User: The target is a YCII-related domain-containing protein from Actinomycetes.

Target sequence: MAAYAVTYAYVPENDEMAAIRPTHVDFLKNLHEQGTLLISGRLTECDPLGALLIIKGDSVEEVEAIMDQDPIYSGGFVSERLVRLWNVAFGAIAEKN

Starting minibinder: SRAELRRKIAESRTVLGHLAANIARNEAKLAAGGNSERLQRIYENTLRKTKQFQAGARELLAERERALQ

Predicted complex (target, then binder):
């Protein structure tokens, strides 16, 4: 398995997006507990606002299929999602635990 | 307010449109075949979770529509 960089660009904040965020967080927590999500964080000081998520998988297609489960994406609150193989040159990615 | 409720109904309908598109993509991936066993399970799980979200979103829309009447 390899590490994939998933970036989100969000639509402008609205009430439905805010309402789904706890469910989105629960989705990420489950992936992290499974060891599938390595790192995630919100991207700010930018427009649109976004997120970076580092996901373990065997292919771009597999990671896209996994991330299609994310309710903030499937509900239409992500205007652009990119999934790319992340070939780490420097540093180490911390594993869950 | 009624204006706020109408806005929320429009948002619910937009969410349902996106969920329908997600479901259709995943159904197409399953119908096309050729998936590894692992990828097949992922698509099946994605479809199941998205349909659960859709059911909840449909129920919320119905509640909002009743409240507007």

Advisor: Every structure and binding outcome here comes from computational prediction rather than measurement.

User: Is Arg38Ile in the binder expected to enhance or reduce affinity?

Advisor: It is expected to reduce it sharply. Arg38, on the binder's second helix, forms salt bridges with the target's Asp58 and Glu62. Isoleucine cannot, which may matter in this particular design, but the variant has no reliable pose to confirm that.

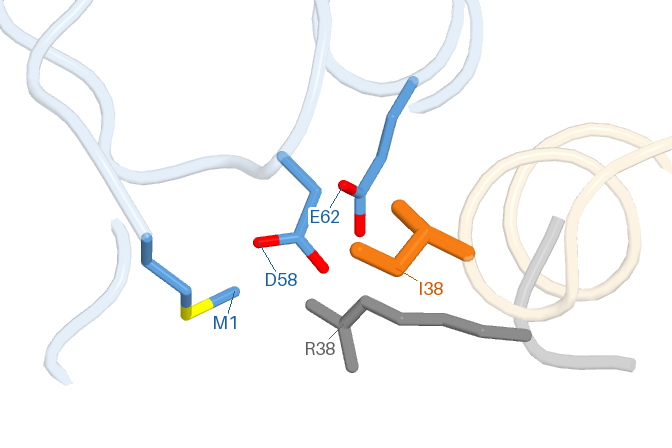
Arg38Ile overlaid on the earlier pose near Asp58 and Glu62, with the old side chain gray, the new one orange and target residues blue. Throughout, dashed lines are the polar contacts of just the one model drawn; the text goes by what most predictions agree on, which may be fewer bonds.

User: Does Phe53Leu strengthen the binder's hold?

Advisor: No, predicted binding gets much weaker. On the second helix, Phe53 rests against the target's Ile20, Pro71 and Gly75. Leucine keeps only Pro71, suggesting that this patch needs the broad ring.

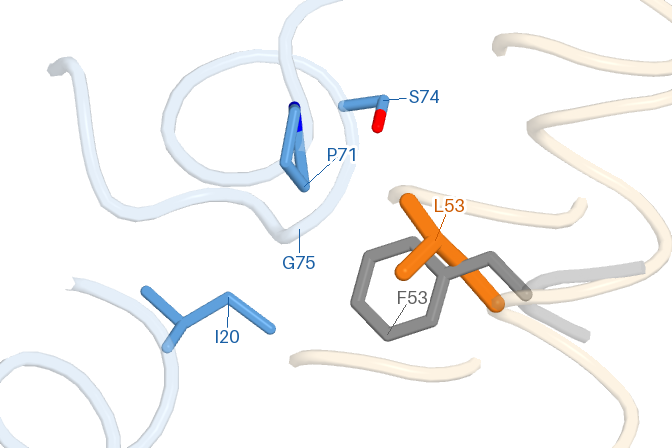
Phe53Leu with target Ile20, Pro71, Ser74 and Gly75.

User: Is binding impaired by Lys29Tyr?

Advisor: Yes, severely, in the prediction. Lys29, on the first helix, pairs with the target's Glu61. Tyrosine replaces that charge with a bulky ring, and either change might explain why no dependable pose emerges.

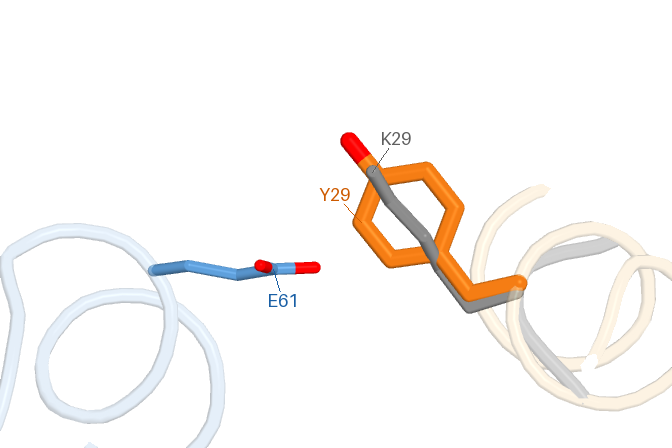
Lys29Tyr overlaid on the earlier pose beside target Glu61.

User: How does Gly56Asp compare with the best design so far?

Advisor: It has higher predicted affinity and is carried forward. Neither residue makes a steady target contact. Replacing flexible glycine may stabilize the second helix, though the contacts offer no explanation.

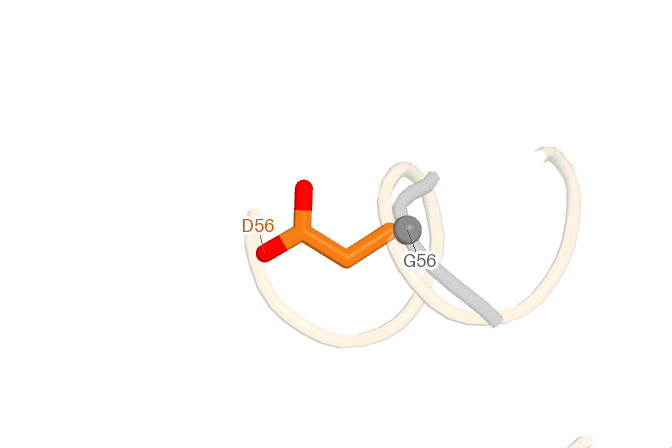
Gly56Asp, with no target residue close enough to draw.

User: Should His18Phe raise or lower affinity?

Advisor: It is predicted to lower it greatly. His18, on the first helix, lies against the target's Gly75 and Gly76. Phenylalanine meets target Ile20 and Phe77 instead, in a different pose. The greasier ring may draw this design into a less favorable arrangement.

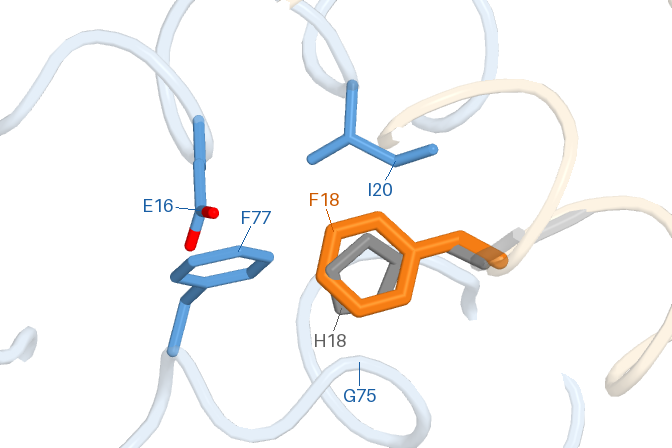
His18Phe near target Glu16, Ile20, Gly75 and Phe77, with the old binder overlaid on the new pose.

User: Does Thr46Trp tighten binding?

Advisor: No, modelled binding is far weaker. Thr46, on the second helix, hydrogen-bonds to the target's Ala65 backbone and Gln69, and touches Asp68. Tryptophan yields no trustworthy pose, probably because it is too large for this snug polar site.

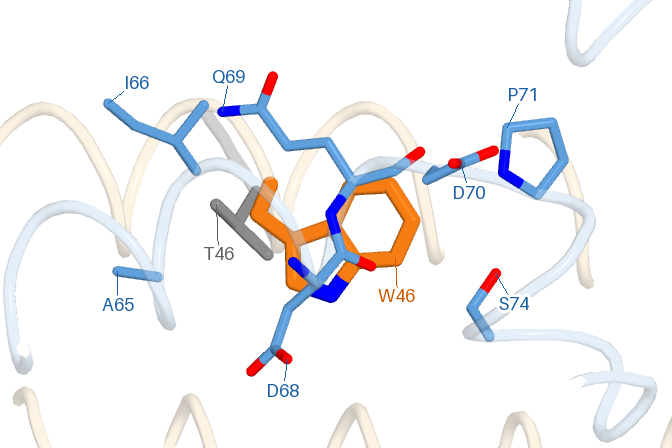
Thr46Trp overlaid on the earlier pose near target Ala65, Asp68, Gln69 and Pro71.

User: Does Ala21Gly harm binding?

Advisor: Not at all; predicted binding improves, and the substitution joins Gly56Asp. Neither residue at this first-helix position steadily touches the target, but nearby contacts rearrange. The binder's His18 gains a hydrogen bond to the target's Gly76 backbone and contact with Ser79, while binder Val15 reaches Gly76. Contacts from binder Glu11, His18 and Leu19 to target Glu16, Gly75 and Ser74, respectively, disappear. Removing the methyl group may let the helix settle differently against the loop.

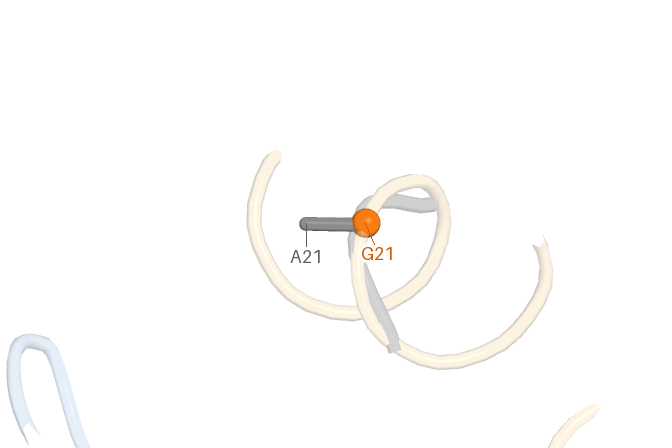
Ala21Gly, with the old binder overlaid on the new pose and no target residue close enough to draw.

User: How does Val15Leu measure up?

Advisor: Its predicted affinity falls far short of the best design so far. Val15, on the first helix, touches the target's Gly76 and Phe77, whereas leucine reaches only Gly75. The binder's His18 also loses its new hydrogen bond and Ser79 contact. Leucine's branched tip may fit this loop poorly, largely undoing the previous rearrangement.

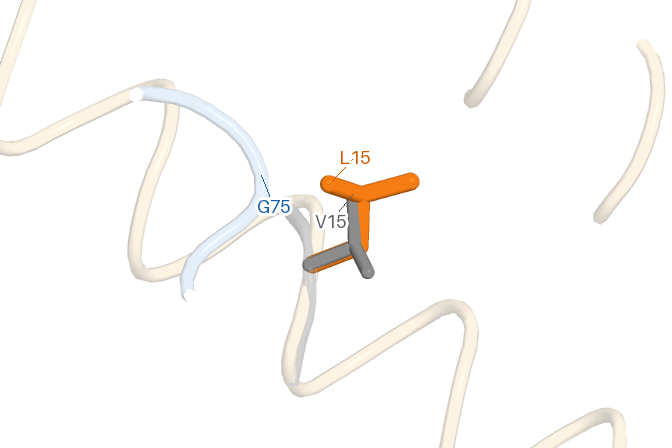
Val15Leu beside target Gly75, with the old binder overlaid on the new pose.

User: Is Phe53Lys likely to help or hurt affinity?

Advisor: It is expected to hurt considerably. The ring covers the target's Ile20, Pro71, Ser74 and Gly75. In a shifted pose, lysine instead touches target Thr23 and pairs with Asp26, while binder Val15 and His18 lose loop contacts. A salt bridge apparently cannot replace the aromatic packing.

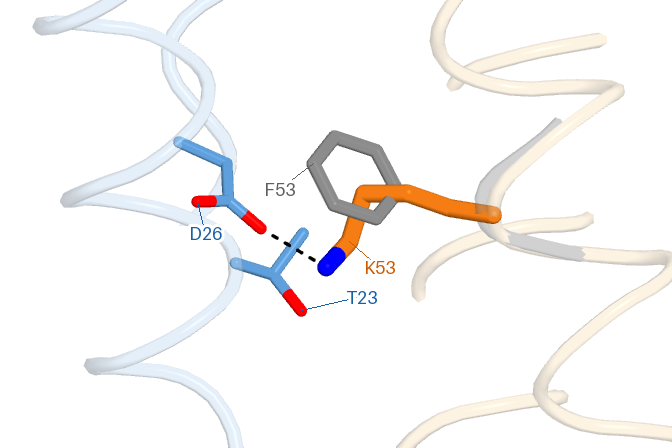
Phe53Lys near target Thr23 and Asp26, with the old binder overlaid on the new pose.

User: Does Val15Arg strengthen binding?

Advisor: Yes, it is predicted to, and it is kept alongside Ala21Gly/Gly56Asp. Arginine preserves valine's contacts with the target's Gly76 and Phe77 and adds a hydrogen bond to the Gly75 backbone. Its slender stem probably fits where leucine does not, bringing a donor to the loop's carbonyl.

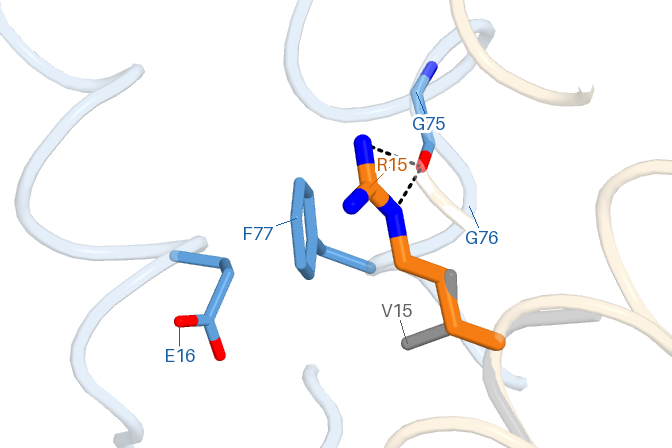
Val15Arg with target Glu16, Gly75, Gly76 and Phe77.

User: Is binding compromised by Leu60Tyr?

Advisor: No, predicted binding is preserved, but without a gain leucine stays. On the second helix, Leu60 touches the target's Glu16. Tyrosine does too, and also hydrogen-bonds to target Asp15. Glu16 switches its salt bridge from binder Arg64 to Arg15, and binder Asn22 loses a hydrogen bond to target Tyr73, so gains and losses may cancel.

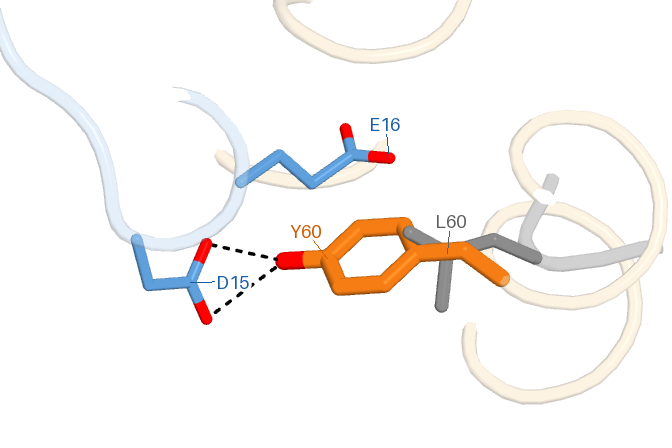
Leu60Tyr with target Asp15 and Glu16.

User: Where does Leu19Phe stand against the best design so far?

Advisor: It falls short in predicted affinity. Leu19, on the first helix, lies against the target's Gly75 and Gly76; phenylalanine retains only Gly75. Binder Asn22 loses its bond to the target's Tyr73 backbone, and binder Thr46 leaves Asp68. The ring may wedge the surfaces apart.

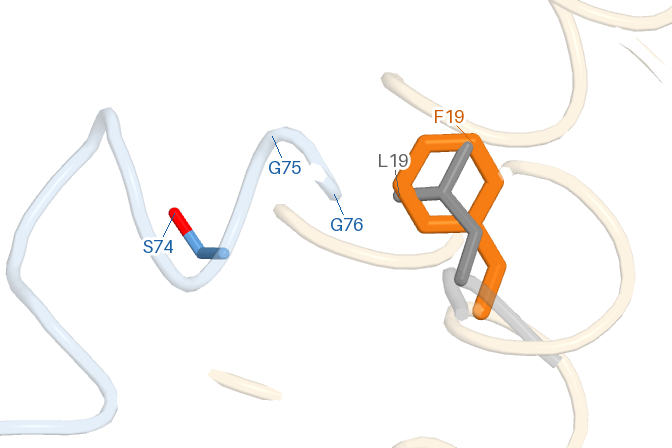
Leu19Phe with target Ser74, Gly75 and Gly76.

User: Is Arg38His expected to increase or decrease affinity?

Advisor: It is expected to do neither, so arginine stays. Arg38 now pairs only with the target's Glu62, which histidine merely grazes. That salt bridge seems dispensable in the current design.

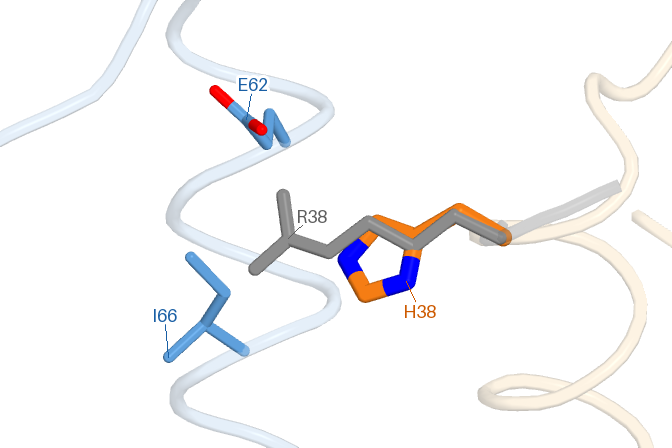
Arg38His with target Glu62 and Ile66.

User: Does His18Phe strengthen the hold in the current design?

Advisor: No, predicted binding stays roughly level, and histidine remains. Phenylalanine gives up the hydrogen bond to the target's Gly76 backbone, but still touches Gly76 and Ser79 and adds Val11. The earlier large penalty is absent, perhaps because Val15Arg/Ala21Gly now holds the helix in place.

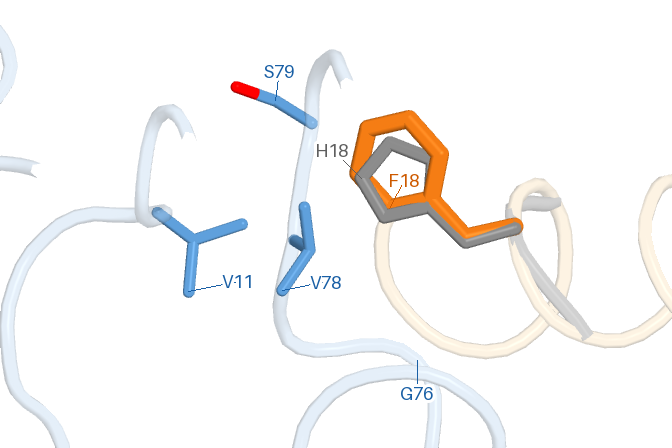
His18Phe with target Val11, Gly76, Val78 and Ser79.

User: Does Lys in place of Leu19, Leu19Lys, impair binding?

Advisor: Yes, heavily, according to the prediction, and no reliable pose emerges. Leucine offers a nonpolar surface to the target's Gly75 and Gly76. Burying a charge there is probably costly.

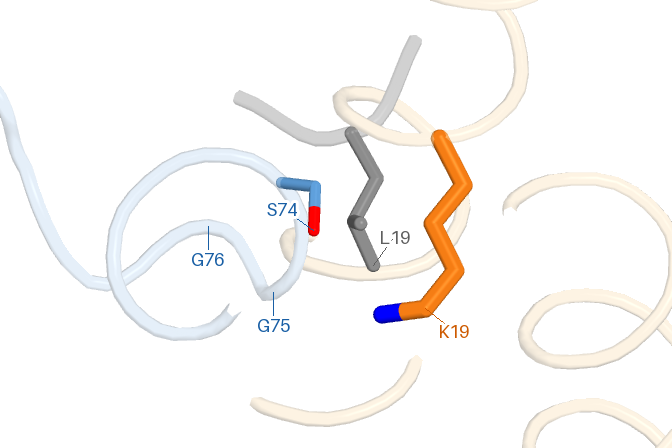
Leu19Lys with target Ser74, Gly75 and Gly76.

User: How does Tyr43Lys compare?

Advisor: It closely matches the best design so far in predicted affinity and is not adopted. On the second helix, Tyr43 rests on the target's Ala65, which lysine only brushes. Binder Lys29 trades target Glu61 for Glu64 and Asp68, suggesting that this acidic stretch offers alternative partners.

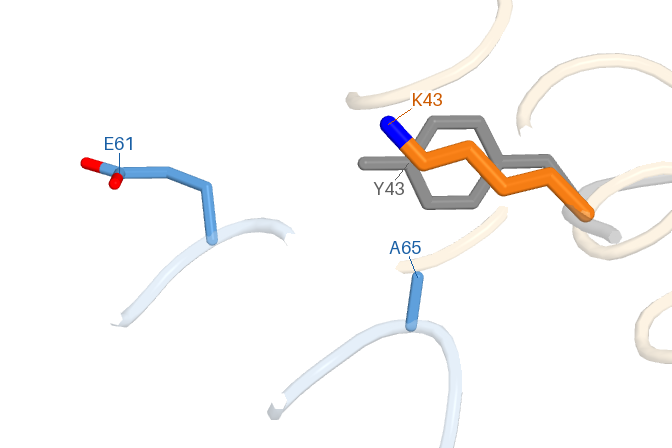
Tyr43Lys with target Glu61 and Ala65.

User: Should Asn22Gln enhance or reduce affinity?

Advisor: Neither is expected, so asparagine stays. From the first helix, both amides touch the target's Tyr73 and hydrogen-bond to its backbone. Glutamine loses the bond to Tyr73's side chain, which appears to matter little.

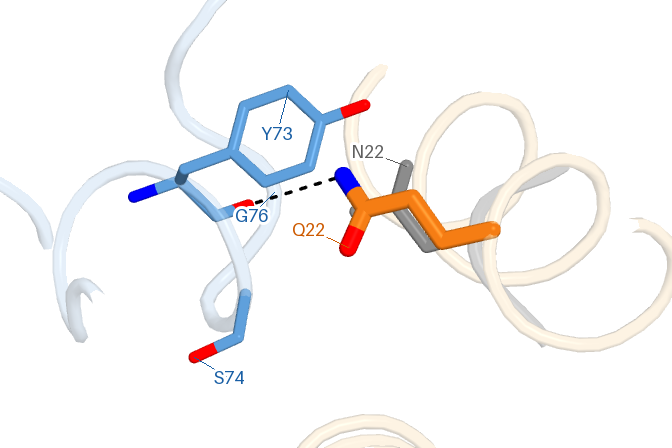
Asn22Gln with target Tyr73, Ser74 and Gly76.

User: Does Arg38Val improve the binder's grip?

Advisor: No, modelled binding is about the same, and arginine is retained. Valine loses the salt bridge to the target's Glu62 and makes no steady contact. Since valine resembles isoleucine, the large loss with Arg38Ile may reflect the starting design's greater reliance on this position.

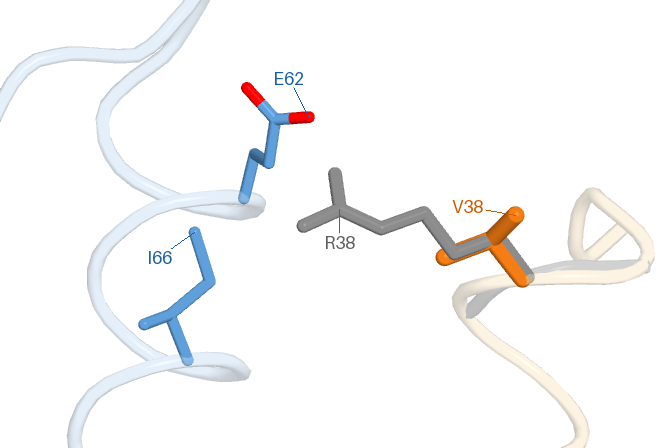
Arg38Val with target Glu62 and Ile66.

User: Is binding weakened by Asn26Ala?

Advisor: No, it is predicted to hold steady, and the substitution is not kept. Asn26, on the first helix, only skims the target's Asp68, so alanine's lack of contact presumably costs little.

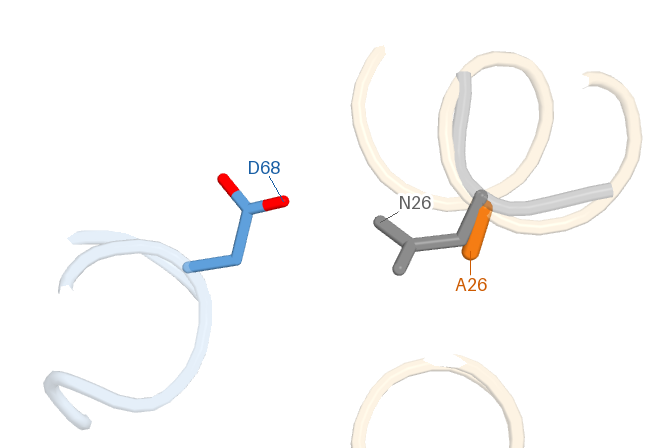
Asn26Ala beside target Asp68.

User: Which design is best overall, and what does this target want?

Advisor: The best is Val15Arg/Ala21Gly/Gly56Asp, with a confidently modelled interface and far stronger predicted binding than the start.

Final sequence: SRAELRRKIAESRTRLGHLAGNIARNEAKLAAGGNSERLQRIYENTLRKTKQFQADARELLAERERALQ

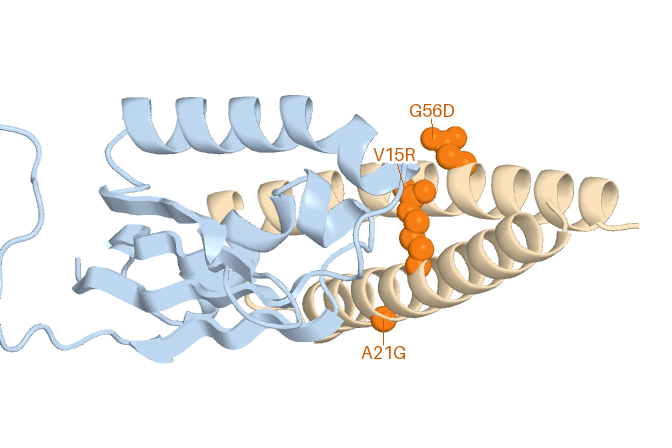
The final complex, with the target pale blue, the binder pale orange and side chains that differ from the start as orange spheres.

The predictions favor a close fit around the target's Tyr73 to Phe77. On the binder, that means arginine at 15 to reach the backbone, leucine at 19, an amide at 22, and phenylalanine at 53 extending to target Ile20. Histidine at 18 is the safer choice, since phenylalanine is tolerated only in the later design. Gly21 and Asp56 help without steady target contacts.

Along the target's acidic helix, the predictions favor a small polar residue at binder position 46 and lysine at 29, though each is compared with only one aromatic alternative. Binder positions 26, 38, 43 and 60 tolerate the changes tried in the improved design. The predictions argue against leucine at 15, phenylalanine or lysine at 19, leucine or lysine at 53, tyrosine at 29, tryptophan at 46 and, at least in the starting design, isoleucine at 38.